# Tuning a minibinder against a 2'-5' RNA ligase family protein

Target sequence: MITDSGEHSLWLLPSRPDEKRLQELIQELSAEFGTPCFQPHLTLLGDVTLGRAKIKQGARQALTNTAPINAQVLEIGYLDEYFRSFFLRMNHQPALLALYERSCQQLGVAPDSGFMPHISLLYGPLQLAAKKALQMRLMPALVRETICFDRVAVVRSAKSVPIHDWTVLDILALQ

Starting binder sequence: METYMDRLLDIWERLDKRQQKLLKKVVVNSDDDELERIFEKWEEVKDREDPEEATEEFIEFLEEFAENQ

Modelled complex:
Amino acid sequence: MITDSGEHSLWLLPSRPDEKRLQELIQELSAEFGTPCFQPHLTLLGDVTLGRAKIKQGARQALTNTAPINAQVLEIGYLDEYFRSFFLRMNHQPALLALYERSCQQLGVAPDSGFMPHISLLYGPLQLAAKKALQMRLMPALVRETICFDRVAVVRSAKSVPIHDWTVLDILALQ
Amino acid sequence: METYMDRLLDIWERLDKRQQKLLKKVVVNSDDDELERIFEKWEEVKDREDPEEATEEFIEFLEEFAENQ
Repeated sequence: MITDSGEHSLWLLPSRPDEKRLQELIQELSAEFGTPCFQPHLTLLGDVTLGRAKIKQGARQALTNTAPINAQVLEIGYLDEYFRSFFLRMNHQPALLALYERSCQQLGVAPDSGFMPHISLLYGPLQLAAKKALQMRLMPALVRETICFDRVAVVRSAKSVPIHDWTVLDILALQ
Repeated sequence: METYMDRLLDIWERLDKRQQKLLKKVVVNSDDDELERIFEKWEEVKDREDPEEATEEFIEFLEEFAENQ
């Protein structure tokens, strides 16, 4: 359980109602396509090499006086990348971007100008035709919907950590 | 900036279930250039005074489009 090395991420978590519906969807897709199941989240920073305590302290500073964040689903996207295979692309909501930038500052990470806020629905390869069909299937229920984010999590999660070992270590509520 | 999913949803919301099924079939089989042609047709017809004429003309376009895919 001692994860004092650098296999951590900082996640923004959907509120309980949004989390429930997204978790159910992720579970349904996992069962349908045989892909990994995971907790719904928006990655603020991944593959962070700092220890748990330092990440938690930086996250606490970054989220100071940050209210829950309502962001809109702009589209359902897909890429030929394992961890960005099929996802909800969120709008560049100002409070979300500010939290991202403060998180980078507090953790000593240079902000990525290409930061694309998103919530993955499926990881790993899936045929293009299946991604297109799934995109059209889910569009009416998800596009333009608002997702409320109300917590930040310090997690043991990195590209080097098997998905079934991903573990939420600390949760910090947005005010 | 309007995404192509916004453009699809605008169309989708004006179609009945049968028409939505046709749109889905055509879109799934379309490349980027074909999608833009579909969107251009919608822009041409969407503001017809009679909304039913708009959707009927668009569906006729989609039916012909699908035959040539």

The target was a 2'-5' RNA ligase family protein from a Candidatus Competibacteraceae bacterium. Its site combined a helical stretch, bearing Lys132, Gln135 and the nonpolar Met136, Met139 and Pro140, with a neighboring surface formed by Leu74, Glu75, Val143 and Arg144. The 69-residue binder laid its first helix across both regions and its second against Lys132 and Met136. Below, every residue numbered above 69 belongs to the target.

All structures and binding effects described here were predicted by computation, not measured in a laboratory.

## Side chains of the two contacting helices

Trial 1 combined L9E and V28N and was strongly disfavored by the calculation. Binder Leu9 had rested against target Val143 and Arg144, and Val28 against Lys132, but the variant could not be placed reliably. Making nonpolar contacts charged or polar probably hurt, though neither replacement was tested alone.

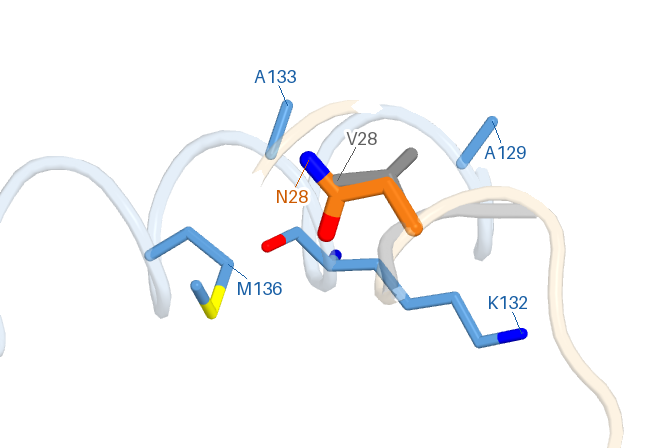
V28N overlaid on the earlier design's pose near Lys132 and Ala133, with the old side chain gray, the new one orange and target residues blue. The close-ups each come from a single predicted structure, whose polar contacts are dashed; the text follows the consensus of the predictions, so the two can differ.

Trial 2, K24F with V28T, was disfavored. Binder Phe24 reached Ala133 and Arg137 as well as the Met136 that lysine had touched, while position 28 shifted from Lys132 to Met136. The wider contact did not explain the setback.

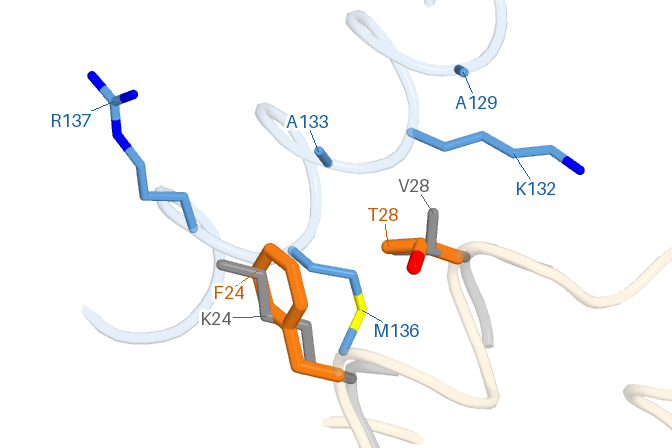
K24F and V28T beside target Lys132, Ala133, Met136 and Arg137.

Trial 3 introduced Y4T and W12L, a pair the calculation strongly disfavored. Binder position 4 lost its hydrogen bond to Gln135. Trp12 had covered Met136, Met139 and Pro140, whereas leucine only grazed the latter two. A new contact between binder Leu8 and Met136 apparently could not compensate.

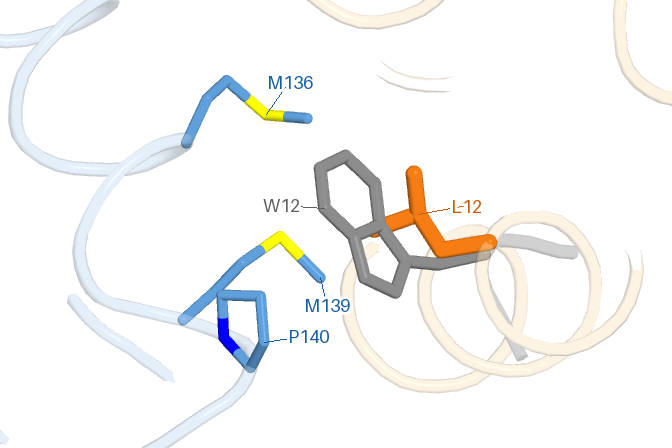
W12L against target Met136, Met139 and Pro140.

## The target's strands and the adjoining helical surface

In trial 4, M5S and D6E were favored together, giving a new running best. Binder Ser5 gave up methionine's contacts with Gln135 and Met139, kept Glu75 and Val143, and hydrogen-bonded to the backbone of Ile76. Glu6, one carbon longer than aspartate, retained the salt bridge to Arg144 and lay against that residue in place of a backbone hydrogen bond.

Elsewhere, Arg144 gained binder Glu2 as a partner and lost Glu13, while Thr3 settled against Leu74 and Glu75. The pair may have seated the binder's amino terminus more snugly on the strands.

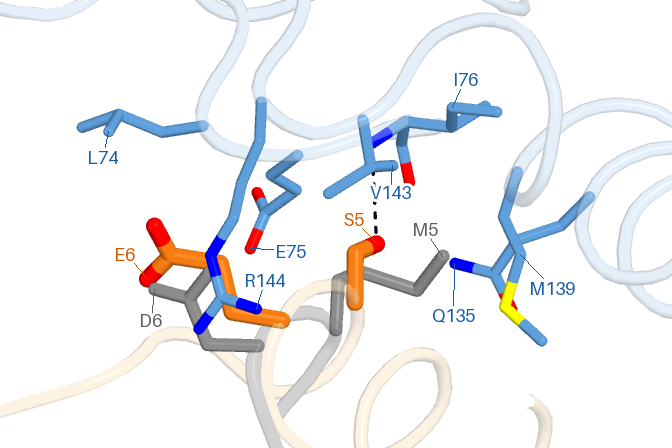
M5S and D6E among target Glu75, Ile76, Val143 and Arg144.

Trial 5 added E6Y and V27Y to this design and was disfavored. Binder Tyr6 hydrogen-bonded to Gln72 and touched Leu74, Val143 and Arg144, while Tyr27 extended beyond Met136 to Lys132 and Gln135. However, Arg144 lost its salt bridges to binder positions 2, 6 and 10, regaining only Glu13. The lost charge pairing plausibly outweighed the added contacts.

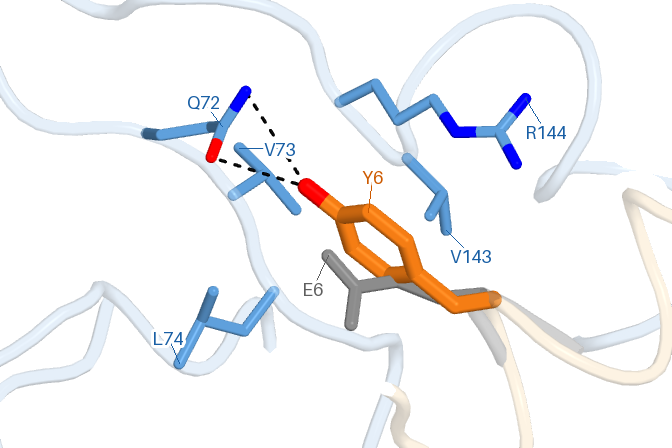
E6Y near target Gln72, Leu74, Val143 and Arg144.

Trial 6 made L8I and L9I, and the calculation strongly disfavored the result. Binder Leu8 had contacted Met139, and Leu9 had met Pro140 and Val143; afterward, no dependable arrangement emerged. Isoleucine branches closer to the backbone than leucine, which may have spoiled the fit or the helix.

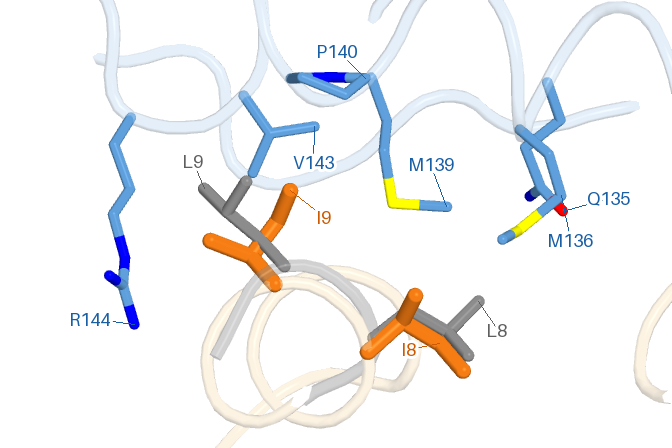
L8I and L9I with target Met139, Pro140 and Val143.

S5W and K24F, in trial 7, were strongly disfavored. Binder Ser5 had bonded to Ile76 and Lys24 had leaned on Ala133 and Met136, but the new complex was too uncertain to read. Because Phe24 had allowed a defined interface in trial 2, crowding by tryptophan was the likelier cause, although the backgrounds differed.

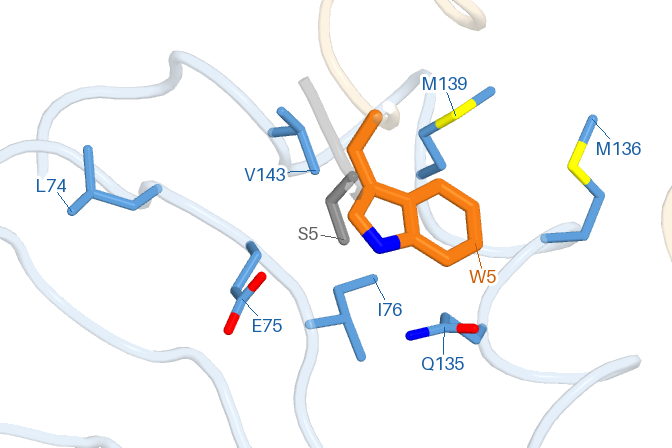
S5W amid target Glu75, Ile76, Met139 and Val143.

## Around Pro140 and Arg144

Trial 8 tested W12F alone, and it was strongly disfavored by the calculation. Phenylalanine still met target Met136 and Met139 but no longer reached Pro140. This suggested that the patch needed the breadth of tryptophan's double ring, consistent with leucine's poor coverage in trial 3.

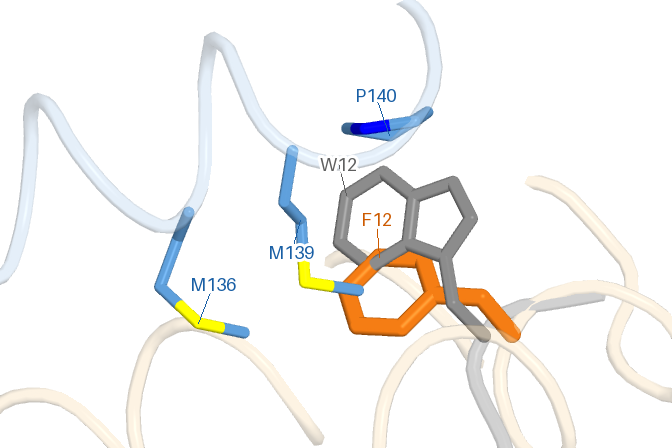
W12F facing target Met136, Met139 and Pro140.

Trial 9 tested E2L alone, which was favored and joined the running best. Binder Glu2 had formed a salt bridge with Arg144, which leucine merely brushed, so the contacts offered no clear explanation. With Glu6 and Asp10 already serving that arginine, another acid may have been dispensable.

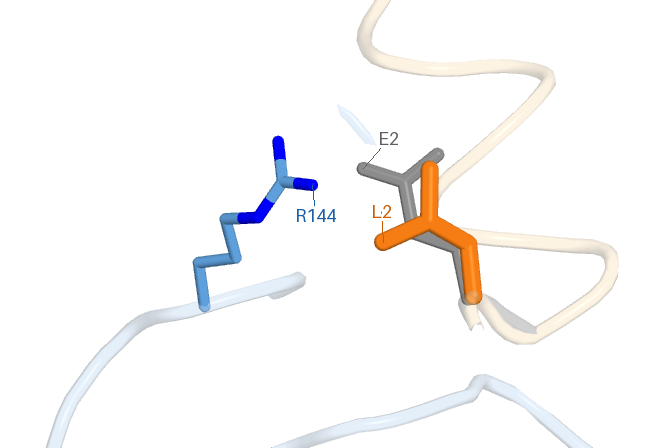
E2L next to target Arg144.

## Around Lys132 and Met136

Trial 10 paired K24E with V27L and was strongly disfavored. Both original binder residues had rested on Met136, and the variant had no trustworthy placement. Glutamate offers less nonpolar chain than lysine and reverses its charge, while leucine is bulkier than valine; either could have disturbed the fit.

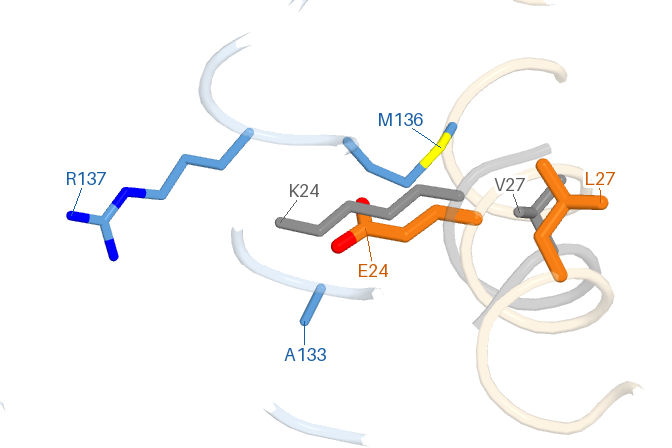
K24E and V27L around target Ala133, Met136 and Arg137.

For V28W with S30E, in trial 11, the calculation again strongly disfavored the variant. Binder Val28 had contacted Lys132 and Ala133, and Ser30 had made a backbone hydrogen bond with Lys132. The model could not position the altered binder convincingly, leaving the cause unresolved.

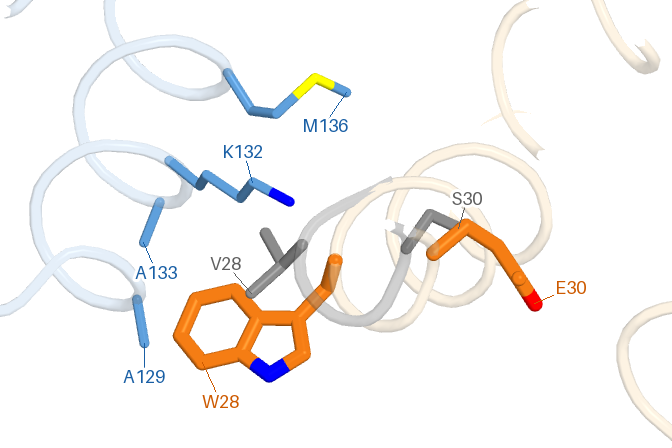
V28W and S30E near target Ala129, Lys132 and Ala133.

Trial 12, T3H with V28W, was strongly disfavored too. Binder Trp28 touched Ala129 and Ala133, exchanging valine's packing on Lys132 for a backbone hydrogen bond. His3 lost threonine's hydrogen bond to the Leu74 backbone and only skimmed Glu75, while contacts shifted along the first helix. Changes at both ends of the interface may have unseated the binder.

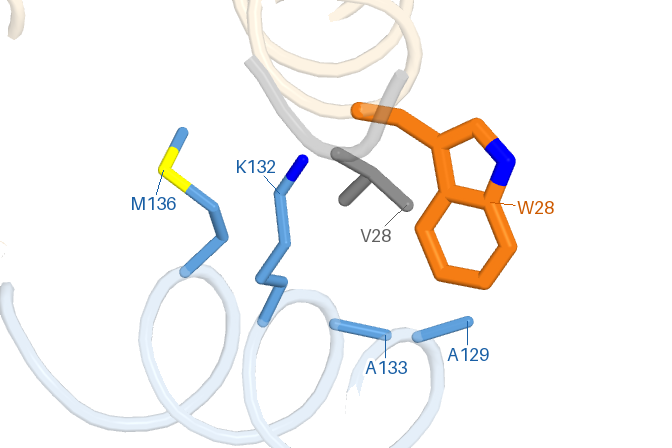
V28W alongside target Ala129, Lys132, Ala133 and Met136.

The single replacement L23V, in trial 13, was disfavored. Binder Leu23 had pressed against Met136, which the shorter valine scarcely reached. Side-chain length therefore seemed to matter here.

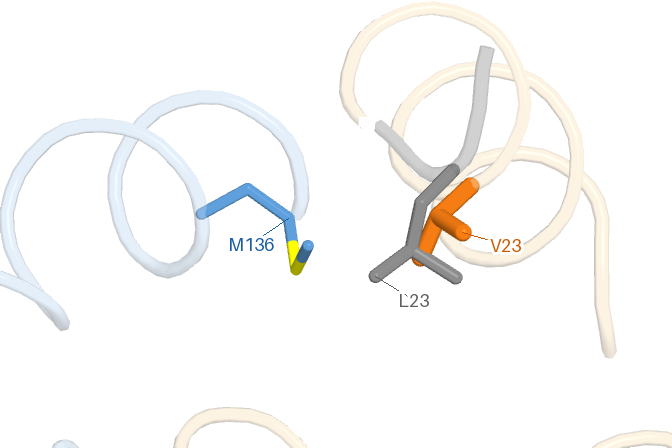
L23V opposite target Met136.

## The binder's amino-terminal loop and first helix

Trial 14 made T3Y, which the calculation disfavored. Binder Tyr3 lay against Glu75 and Arg89 but surrendered threonine's packing and hydrogen bond with Leu74. Although Ser5 gained hydrogen bonds, binder Glu6 came close to the similarly charged Glu75. As with histidine earlier, a ring seemed a poor substitute for threonine's compact grip on the strand.

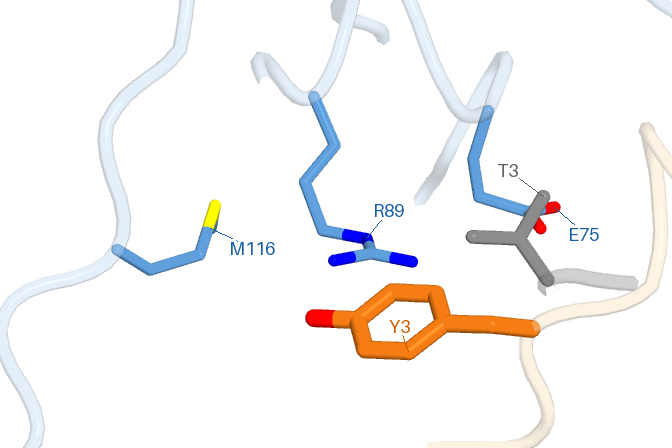
T3Y near target Glu75 and Arg89, with the old binder overlaid on the new pose.

Trial 15 combined Y4H and A66E; the pair was favored and became the running best. Binder Tyr4 had by then only grazed Glu75 and Gln135, and His4 made no lasting contact. Position 66, in the fourth helix, had no stable target contact before or after. The contacts neither explained the gain nor assigned it to one replacement.

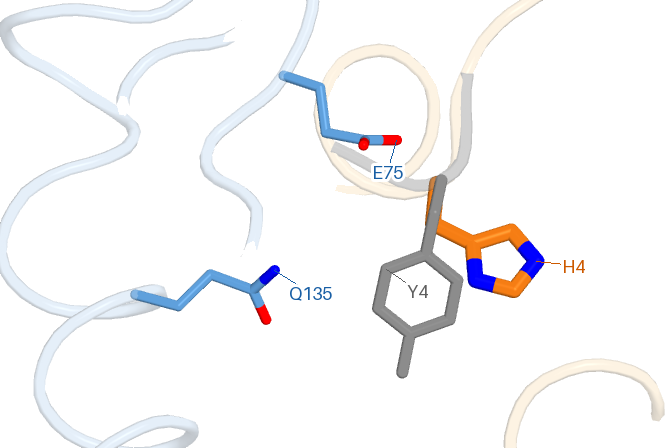
Y4H with target Glu75 and Gln135.

E6G and L9M, in trial 16, were strongly disfavored. Binder Met9 kept leucine's partners and added Pro140, but Gly6 lost the salt bridge to Arg144, and Thr3 let go of Leu74 and Glu75. Glycine lacks a side chain and tends to destabilize helices, so it may have loosened this end, though its effect was not isolated.

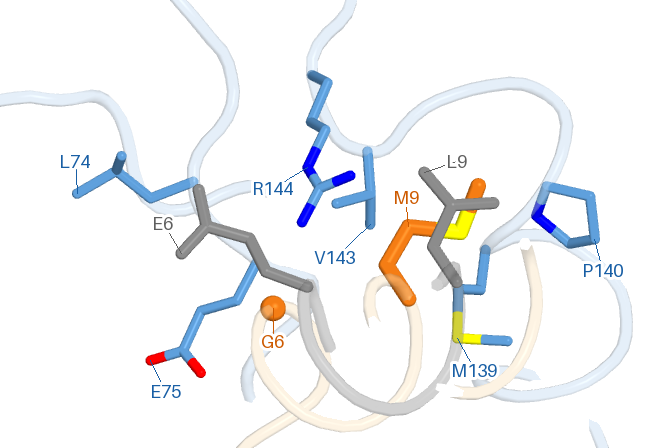
E6G and L9M among target Leu74, Pro140, Val143 and Arg144.

## The whole interface

The overall best design came from trial 15 and carried E2L, Y4H, M5S, D6E and A66E. The calculation strongly favored it over the start, and its interface was predicted with confidence.

Final binder sequence: MLTHSERLLDIWERLDKRQQKLLKKVVVNSDDDELERIFEKWEEVKDREDPEEATEEFIEFLEEFEENQ

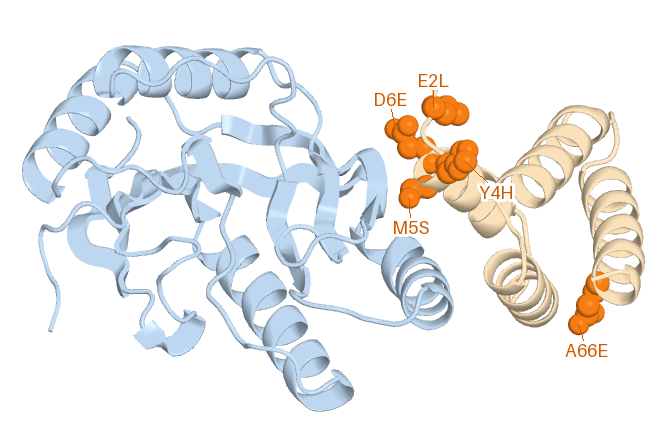
The final complex, with the target pale blue, the binder pale orange and side chains differing from the start as orange spheres.

Along the target's strands, the predictions favored small hydroxyl-bearing binder residues, Thr3 and Ser5, hydrogen-bonded to the backbones of Leu74 and Ile76. The best design paired acidic Glu6 and Asp10 with Arg144, while position 2 fared better as leucine than as another acid.

Over the nonpolar patch, the predictions favored a broad Trp12 spanning Met136, Met139 and Pro140, supported by Leu8 and Leu9. On the second helix, they favored keeping Leu23, Lys24 and Val27 around Met136 and compact Val28 beside Lys132, followed by Ser30's backbone hydrogen bond.

The clearest changes to avoid were shrinking binder positions 12 or 23 and putting tyrosine at position 3. Paired replacements also argued, less directly, against bulk at 5, 27 or 28, removing the acid at 6, and disturbing the leucines at 8 and 9.